# A minibinder for a Pasteurellaceae MORN repeat protein

How can a small helical protein grip a surface that mixes oily side chains with charged ones? This site on a Pasteurellaceae MORN repeat protein offers strands rich in phenylalanine and tyrosine, with acidic and basic residues around them. Covering nonpolar surface frees water, but any polar group buried along the way needs a new partner.

Target sequence: MKKLVFLTTALLSLFCYSAFAEIINFPDGSVYDGEIKDGKRHGQGKFTFSDGEVYIGQYDNDQRTQGTLTFPSGDSYQGTFKNGVIAGSGLYSYKDGSKYSGEYNAGKRHGKGEYIFPDGKVYSGYFDNNEFSGQGKLTDKTGKVLYEGKWKNSEPEVK

Starting binder, 64 residues: MDYEKIAKEAVDKIPKKKFTLLEIYNQVMKQLNILKEKGIITTQTQKNEVYLLMKKFLMKRSGL

Folding the sequences together gives this model.
């Protein structure tokens, strides 16, 4: 049975909601609020685990496909999933204000990407096993090049 | 019923090293997919319980 949920009183701070969604409260305190098709999560949805982890995004047959996963720490991932696992490319925001945008392999920063430090420095280049690796460029917050060349274990390979 | 046993056995199959939050998520989800494929967990309630426990154990092992 589908619940039609309307918030008909428009307080200035509230947006009018029109939703054909289900709210499912699990015994562990987790909550799903979103679309259901054939008894499975499908379409737009929000899943809140009892520990405060939140996913907001698309589901296909109970599987996360694209959306934002926010951890209780405040870290978040926005991007794609395959079989519920983070795959492909995305934007990871760290609680300290740094960010990574780029490719992932097995949950690790890998391939081409960009890392923005909390102080505004930017590394743009290649990653291997979460580390700066291979060709890359480090700039300060004004865009001035600090180092461009080869990297290993997140350090410049200088002679 | 014995969610702790299931979660501990699954985490024991994950390499013993420190992981980041994102790595923990992926490791746990990979194990969860295996448990679902084997029919060991079948309901969302079971998935929630095992997911939360595996995450807790692996975060503790990783110093998070």
């Amino acid at each position: 049975m589908k619940k039609l949920v309307f918030l008909t009183t428009a307080l200035l701070s509230l947006f009018c909601y029109s939703a054909f969604a289900e709210i499912i409260n699990f015994p562990d305190g987790s909550v799903y609020d979103g679309e259901i098709k054939d008894g499975k999560r499908h379409g737009q949805g929000k899943f809140t685990f009892s520990d405060g982890e939140v996913y907001i995004g698309q589901y296909d047959n109970d599987q996360r496909t694209q959306g934002t996963l926010t951890f209780p720490s405040g870290d978040s991932y926005q991007g794609t999933f395959k079989n519920g696992v983070i795959a492909g490319s995305g934007l990871y925001s760290y609680k300290d204000g740094s960010k990574y945008s780029g490719e992932y392999n097995a949950g690790k920063r890998h391939g081409k990407g960009e890392y923005i430090f909390p102080d505004g420095k930017v590394y743009s280049g290649y990653f291997d096993n979460n580390e700066f690796s291979g060709q890359g460029k480090l700039t300060d917050k004004t865009g001035k090049v600090l180092y461009e060349g080869k990297w290993k274990n997140s350090e410049p390979e200088v002679k | 019923m014995d969610y702790e046993k299931i979660a501990k056995e699954a985490v024991d199959k994950i390499p013993k090293k420190k992981f980041t939050l994102l790595e923990i998520y992926n490791q746990v989800m990979k194990q969860l997919n295996i448990l679902k494929e084997k029919g060991i967990i079948t309901t969302q309630t079971q998935k929630n319980e095992v997911y939360l426990l595996m995450k807790k154990f692996l975060m503790k092992r990783s110093g998070l």

Every structure and change in binding here is a computer prediction, with no laboratory measurement behind it. All swaps are in the binder, and each design is built from and compared with the best design so far, initially the starting one.

## Helix 2 and the start of helix 3

Q: Met29, in the binder's helix 2, rests against target Gly84. What does Met29Phe do?

A: It is predicted to be strongly deleterious. The ring lies against target Arg64, while binder Tyr25 loses its contact with target Phe81 and its hydrogen bond to the Gly84 backbone. The rigid ring may disturb its neighbor.

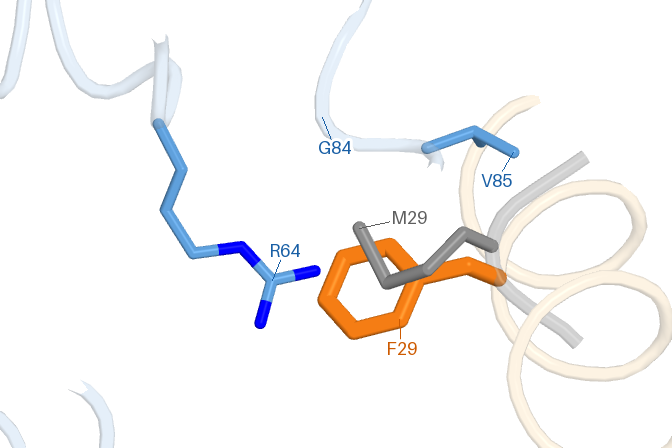
Met29Phe near target Arg64, Gly84 and Val85, with the old side chain gray, the new one orange and target residues blue. Only one of the repeated predictions is pictured each time, with dashes for its possible hydrogen bonds; the text counts only contacts that most of the models share.

Q: Binder Lys30 leans on target Val85. What follows from Lys30Glu?

A: The predicted effect is strongly negative, and the binder has no reliable placement. Lysine's long carbon chain may cover valine better than glutamate can, though the charge reversal could also matter.

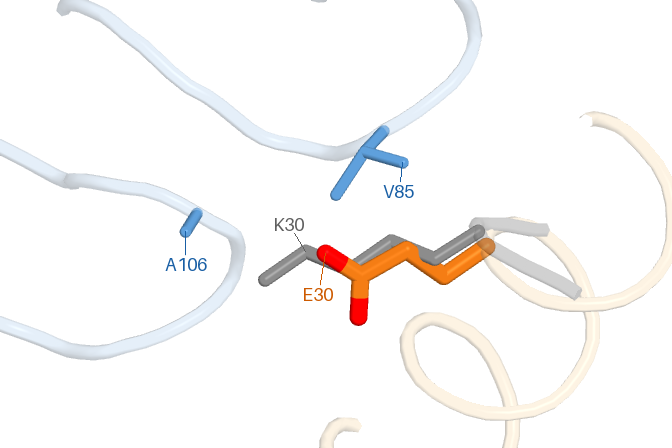
Lys30Glu beside target Val85 and Ala106.

Q: In helix 3, binder Gln44 touches target Phe26 and hydrogen-bonds to target Arg41. How does Gln44Glu fare?

A: It is predicted to be deleterious. Glutamate keeps the Phe26 contact and forms a salt bridge with Arg41, but sits near target Asp62, while binder Lys47 now lies near Arg41. These like-charge pairs may outweigh the bridge.

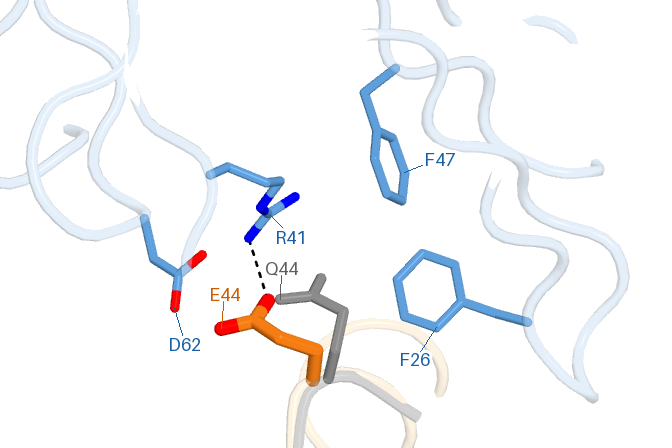
Gln44Glu among target Phe26, Arg41, Phe47 and Asp62.

Q: Binder Glu23 lies against target Lys108 and hydrogen-bonds to target Asn130. What about Glu23Tyr?

A: The swap is predicted to be highly deleterious, leaving the binding position uncertain. Losing a negative charge beside Lys108 is a plausible cause.

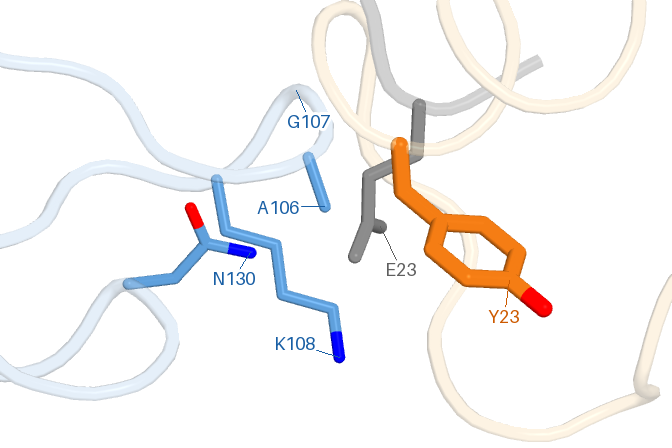
Glu23Tyr, overlaid on the earlier design's pose, with target Ala106, Gly107, Lys108 and Asn130.

## The aromatic surface and its borders

Q: Binder Tyr25 nestles among target Leu69, Phe71, Phe81 and Ile86, hydrogen-bonding to Arg64 and the Gly84 backbone. Binder Lys30 meets target Val85, and binder Leu52 meets target Phe49 and Asp51. What if Tyr25Phe, Lys30Arg and Leu52Asn come together?

A: Their predicted effect is strongly negative, and no dependable complex emerges. Phenylalanine lacks tyrosine's hydrogen-bonding hydroxyl, and asparagine is less oily than leucine, but the blame cannot be apportioned.

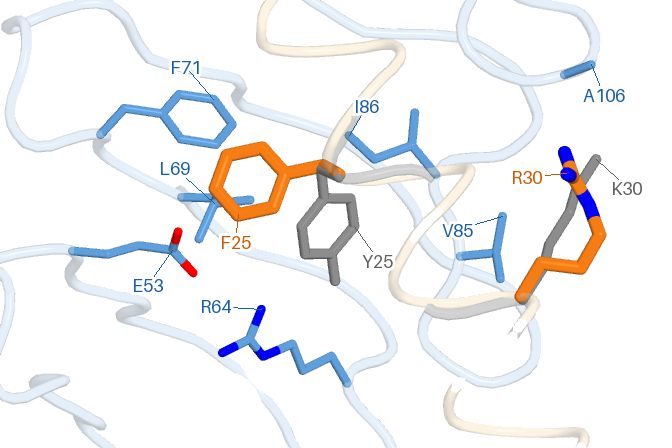
Tyr25Phe and Lys30Arg, overlaid on the earlier design's pose, with target residues including Arg64, Phe71, Val85 and Ile86.

Q: Binder Thr20 grazes target Asn130, and binder Met29 touches target Gly84. Binder Tyr51 rests on target Phe49 and Glu53, hydrogen-bonding to the latter. What comes of Thr20Gly, Met29Phe and Tyr51Arg?

A: The set is predicted to be roughly neutral, so the starting design stays. Gly20 makes no lasting contact, Phe29 again meets target Arg64, and Arg51 keeps target Phe49 while forming salt bridges to Asp51 and Glu53. Since Met29Phe alone fares badly, one or both companions seem to compensate.

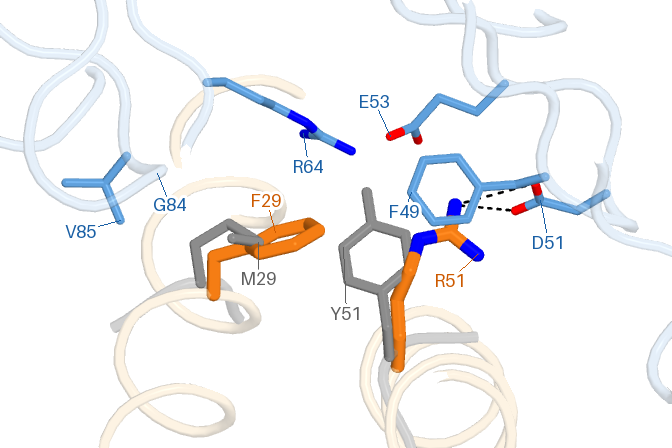
Tyr51Arg and Met29Phe with target Phe49, Asp51, Glu53, Arg64, Gly84 and Val85.

Q: Binder Leu22 sits among target Phe71, Tyr77, Ile86, Tyr92 and Tyr104. Binder Asn48 hydrogen-bonds to target Asp28, and binder Leu52 touches target Phe49 and Asp51. How do Leu22Ile, Asn48Lys and Leu52Ala perform?

A: Together they are predicted to be very deleterious, with no trustworthy binding arrangement. Isoleucine branches closer to the backbone and may fit the aromatic pocket poorly, although either other swap could be responsible.

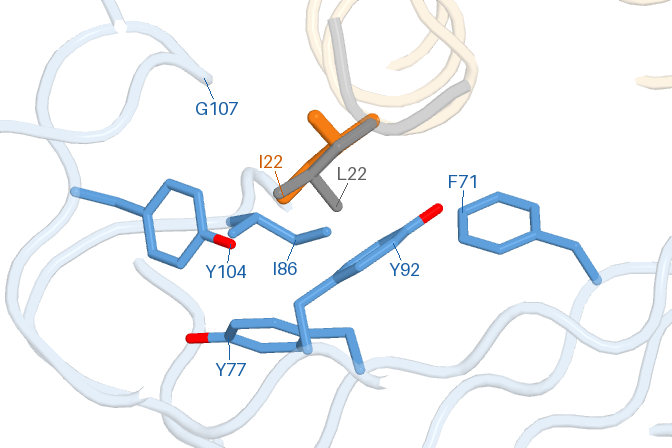
Leu22Ile amid target Phe71, Tyr77, Ile86, Tyr92 and Tyr104.

Q: Return to binder Glu23, beside target Lys108 and Asn130. What does Glu23Gln do?

A: The predicted effect is strongly negative, and the binder's placement is again uncertain. Glutamine preserves the size but removes the charge. Taken with the tyrosine result, this suggests that the charge matters.

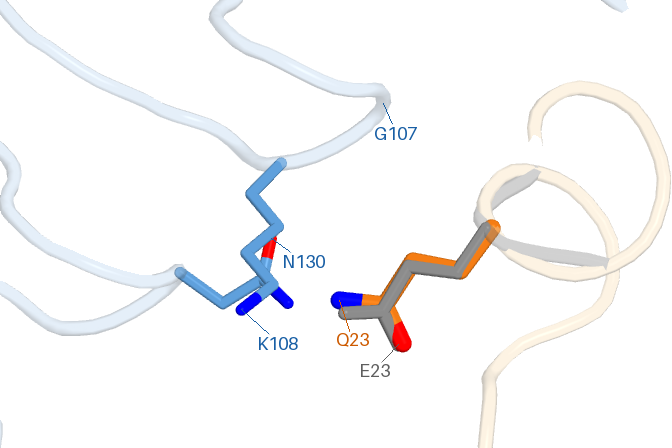
Glu23Gln, overlaid on the earlier design's pose, near target Gly107, Lys108 and Asn130.

## The charged edges

Q: Binder Glu49, in helix 3, lies against target Asp28. What happens with Glu49Lys?

A: It is predicted to be beneficial, and this becomes the best design so far. Lysine still touches Asp28, with no salt bridge evident. Replacing an acid with a base beside an aspartate probably improves the general electrostatic match.

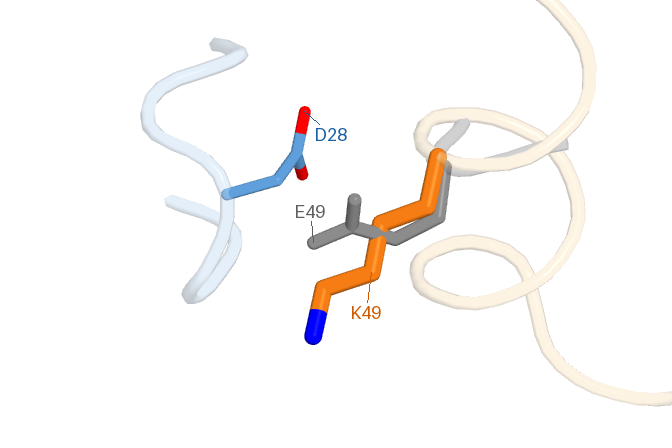
Glu49Lys next to target Asp28.

Q: Binder Lys17, in a loop, lies near target Lys108. Binder Lys38 has no lasting target contact, and binder Tyr51 meets target Phe49 and Glu53. What do Lys17Glu, Lys38Gln and Tyr51Arg bring?

A: The predicted effect is positive, and all three join Lys49 in the best design so far. Binder Glu17 and Glu23 both form salt bridges with target Lys108, while Gln38 stays out of contact. Arg51 rests on target Phe49 and pairs with Asp51 and Glu53, though binder Leu52 loses Phe49. Better charge matching is a likely explanation, but no swap earns individual credit.

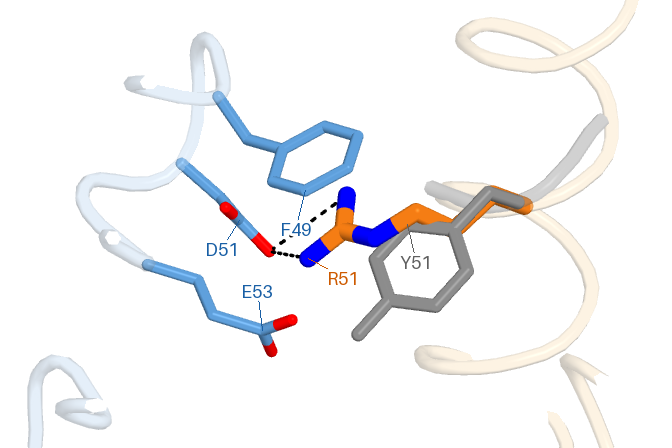
Tyr51Arg with target Phe49, Asp51 and Glu53.

Q: Binder Leu21 touches target Phe71 and Asp75, binder Lys47 lies near target Arg41, and binder Arg51 bridges target Asp51 and Glu53. What of Leu21Met, Lys47Arg and Arg51Phe?

A: This design is predicted to be strongly deleterious. Met21 keeps only target Phe71, and Arg47 finds no steady partner. Phe51 touches target Phe49 and Glu53 but cannot form salt bridges, which may account for part of the loss.

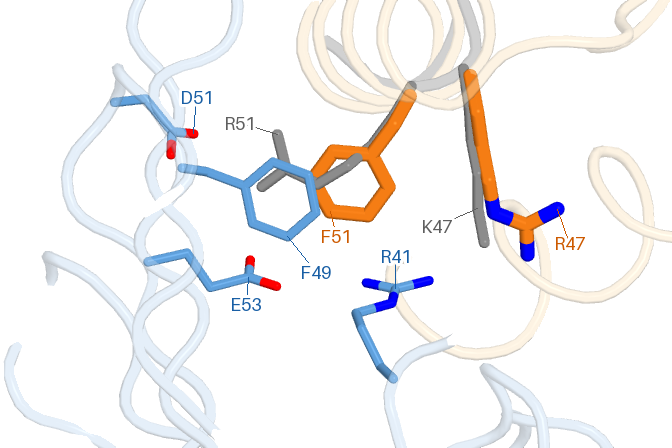
Arg51Phe and Lys47Arg with target Arg41, Phe49, Asp51 and Glu53.

## Packing along both helices

Q: Binder Leu22 occupies the target's aromatic pocket, binder Met29 now only brushes target Gly84 and Val85, and binder Lys30 leans on Val85. How do Leu22Phe, Met29Gln and Lys30Arg fare?

A: Their predicted effect is heavily negative, and the complex cannot be modelled with confidence. Phenylalanine may overfill a pocket shaped for leucine, but its effect is not isolated.

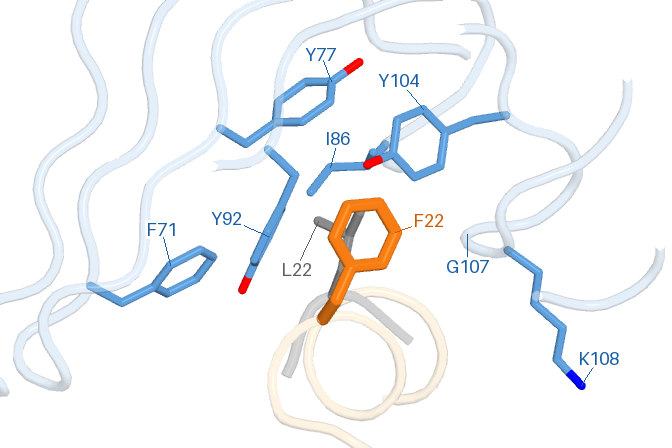
Leu22Phe with target residues including Phe71, Tyr77, Ile86, Tyr92 and Tyr104.

Q: Binder Leu21 meets target Phe71 and Asp75. What does Leu21Phe change?

A: The swap is predicted to be deleterious. The ring keeps target Phe71 but trades Asp75 for Ser73. Leucine's shape may fit better, though the contacts do not settle why.

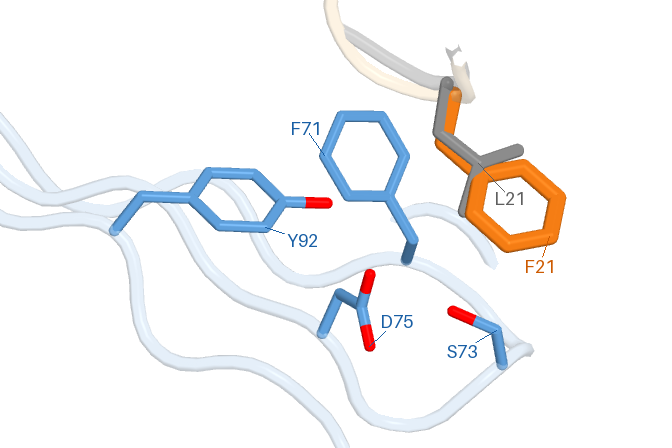
Leu21Phe near target Phe71, Ser73, Asp75 and Tyr92.

Q: Binder Met29 brushes target Gly84 and Val85. Binder Gln44 touches target Phe26 and Phe47 and hydrogen-bonds to Arg41, while binder Asn48 hydrogen-bonds to target Asp28 and Ser30. What results from Met29Asn, Gln44Gly and Asn48Asp?

A: The combination is predicted to be very deleterious. Asn29 and Asp48 gain hydrogen bonds to target Arg64 and Ser50, respectively. However, Gly44 gives up glutamine's contacts and Asp48 puts a negative charge beside target Asp28. Both are plausible costs.

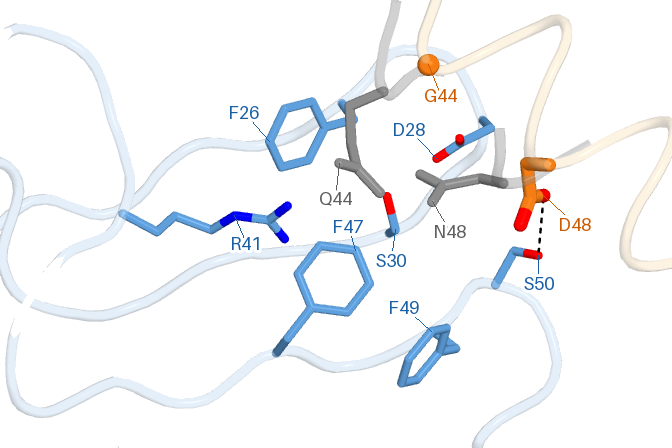
Asn48Asp and Gln44Gly with target residues including Phe26, Asp28, Arg41 and Ser50.

Q: Binder Lys30 contacts target Val85, binder Gln44 hydrogen-bonds to target Arg41, and binder Arg51 pairs with target Asp51 and Glu53. What about Lys30Arg, Gln44Glu and Arg51Lys?

A: The predicted effect is negative. Arg30 only skims target Val85, and Glu44 bridges to target Arg41 but loses Phe47. Lys51 keeps the bridge to target Glu53, loses Asp51 and approaches Arg64. Arginine's broader charged tip may span the acids better, although Gln44Glu is already unfavorable alone.

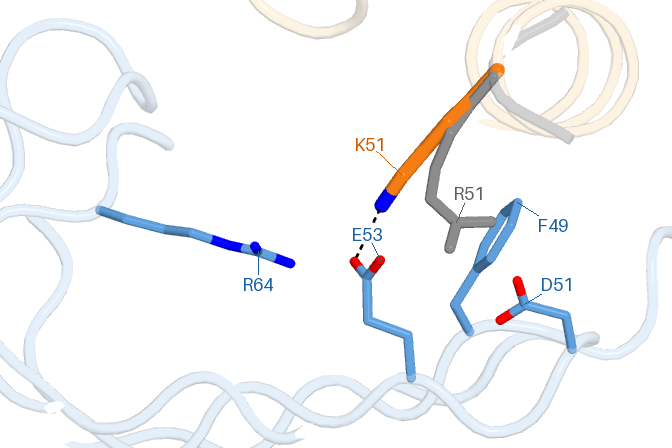
Arg51Lys with target Phe49, Asp51, Glu53 and Arg64.

Q: Binder Lys30 touches target Val85, binder Gln44 meets target Phe26, Phe47 and Arg41, and binder Lys49 grazes target Asp28. What do Lys30Val, Gln44Phe and Lys49Glu do?

A: They are predicted to be strongly deleterious. Val30 retains target Val85, and Phe44 touches glutamine's partners without the hydrogen bond. Glu49 returns an acid to the edge of target Asp28, undoing an earlier predicted gain and probably adding to the loss.

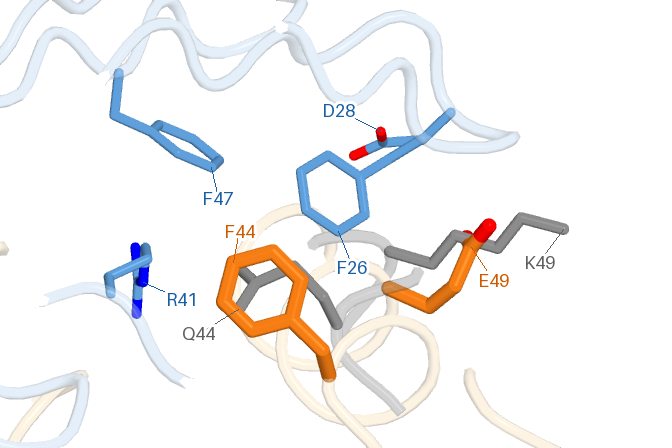
Gln44Phe and Lys49Glu with target Phe26, Asp28, Arg41 and Phe47.

## The whole interface

The best design overall carries Lys17Glu, Lys38Gln, Glu49Lys and Tyr51Arg. Its interface is modelled with confidence, and its predicted binding is far better than the starting design's.

Final binder: MDYEKIAKEAVDKIPKEKFTLLEIYNQVMKQLNILKEQGIITTQTQKNKVRLLMKKFLMKRSGL

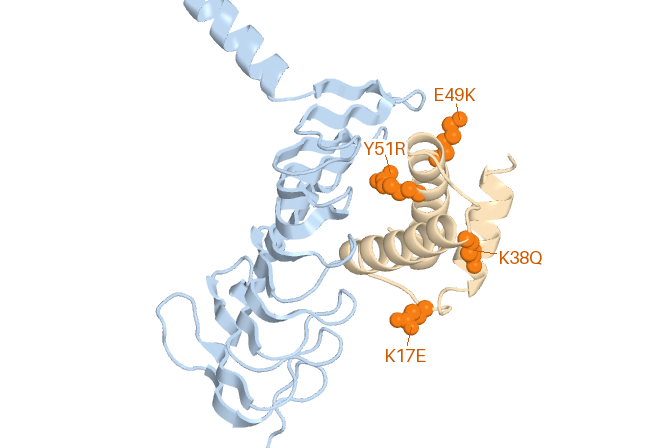
The final complex, with the target pale blue, the binder pale orange and side chains that differ from the start as orange spheres.

The predictions favor keeping the nonpolar center of helix 2: Leu21 against target Phe71, Leu22 in the aromatic pocket, and Tyr25 supplying both a ring and hydrogen bonds. Positions 22 and 25 change only in combinations, so their requirements are less certain. Binder Lys30 suits target Val85, while Asn26 and Asn33 hydrogen-bond to the target backbone but go untested.

Around this center, the predictions favor matched charges. Target Lys108 calls for an acid at binder position 23 and probably at 17. On helix 3, lysine at 49 suits target Asp28, and arginine at 51 appears to join Lys55 in serving target Asp51 and Glu53. Neutral amides at binder positions 44 and 48 fit their polar surroundings.

The predictions argue against phenylalanine at binder position 21, or as a lone swap at 29, against removing the charge at 23, and against acids at 30, 44 or 49. Even a new salt bridge can come with a predicted loss when like charges lie nearby.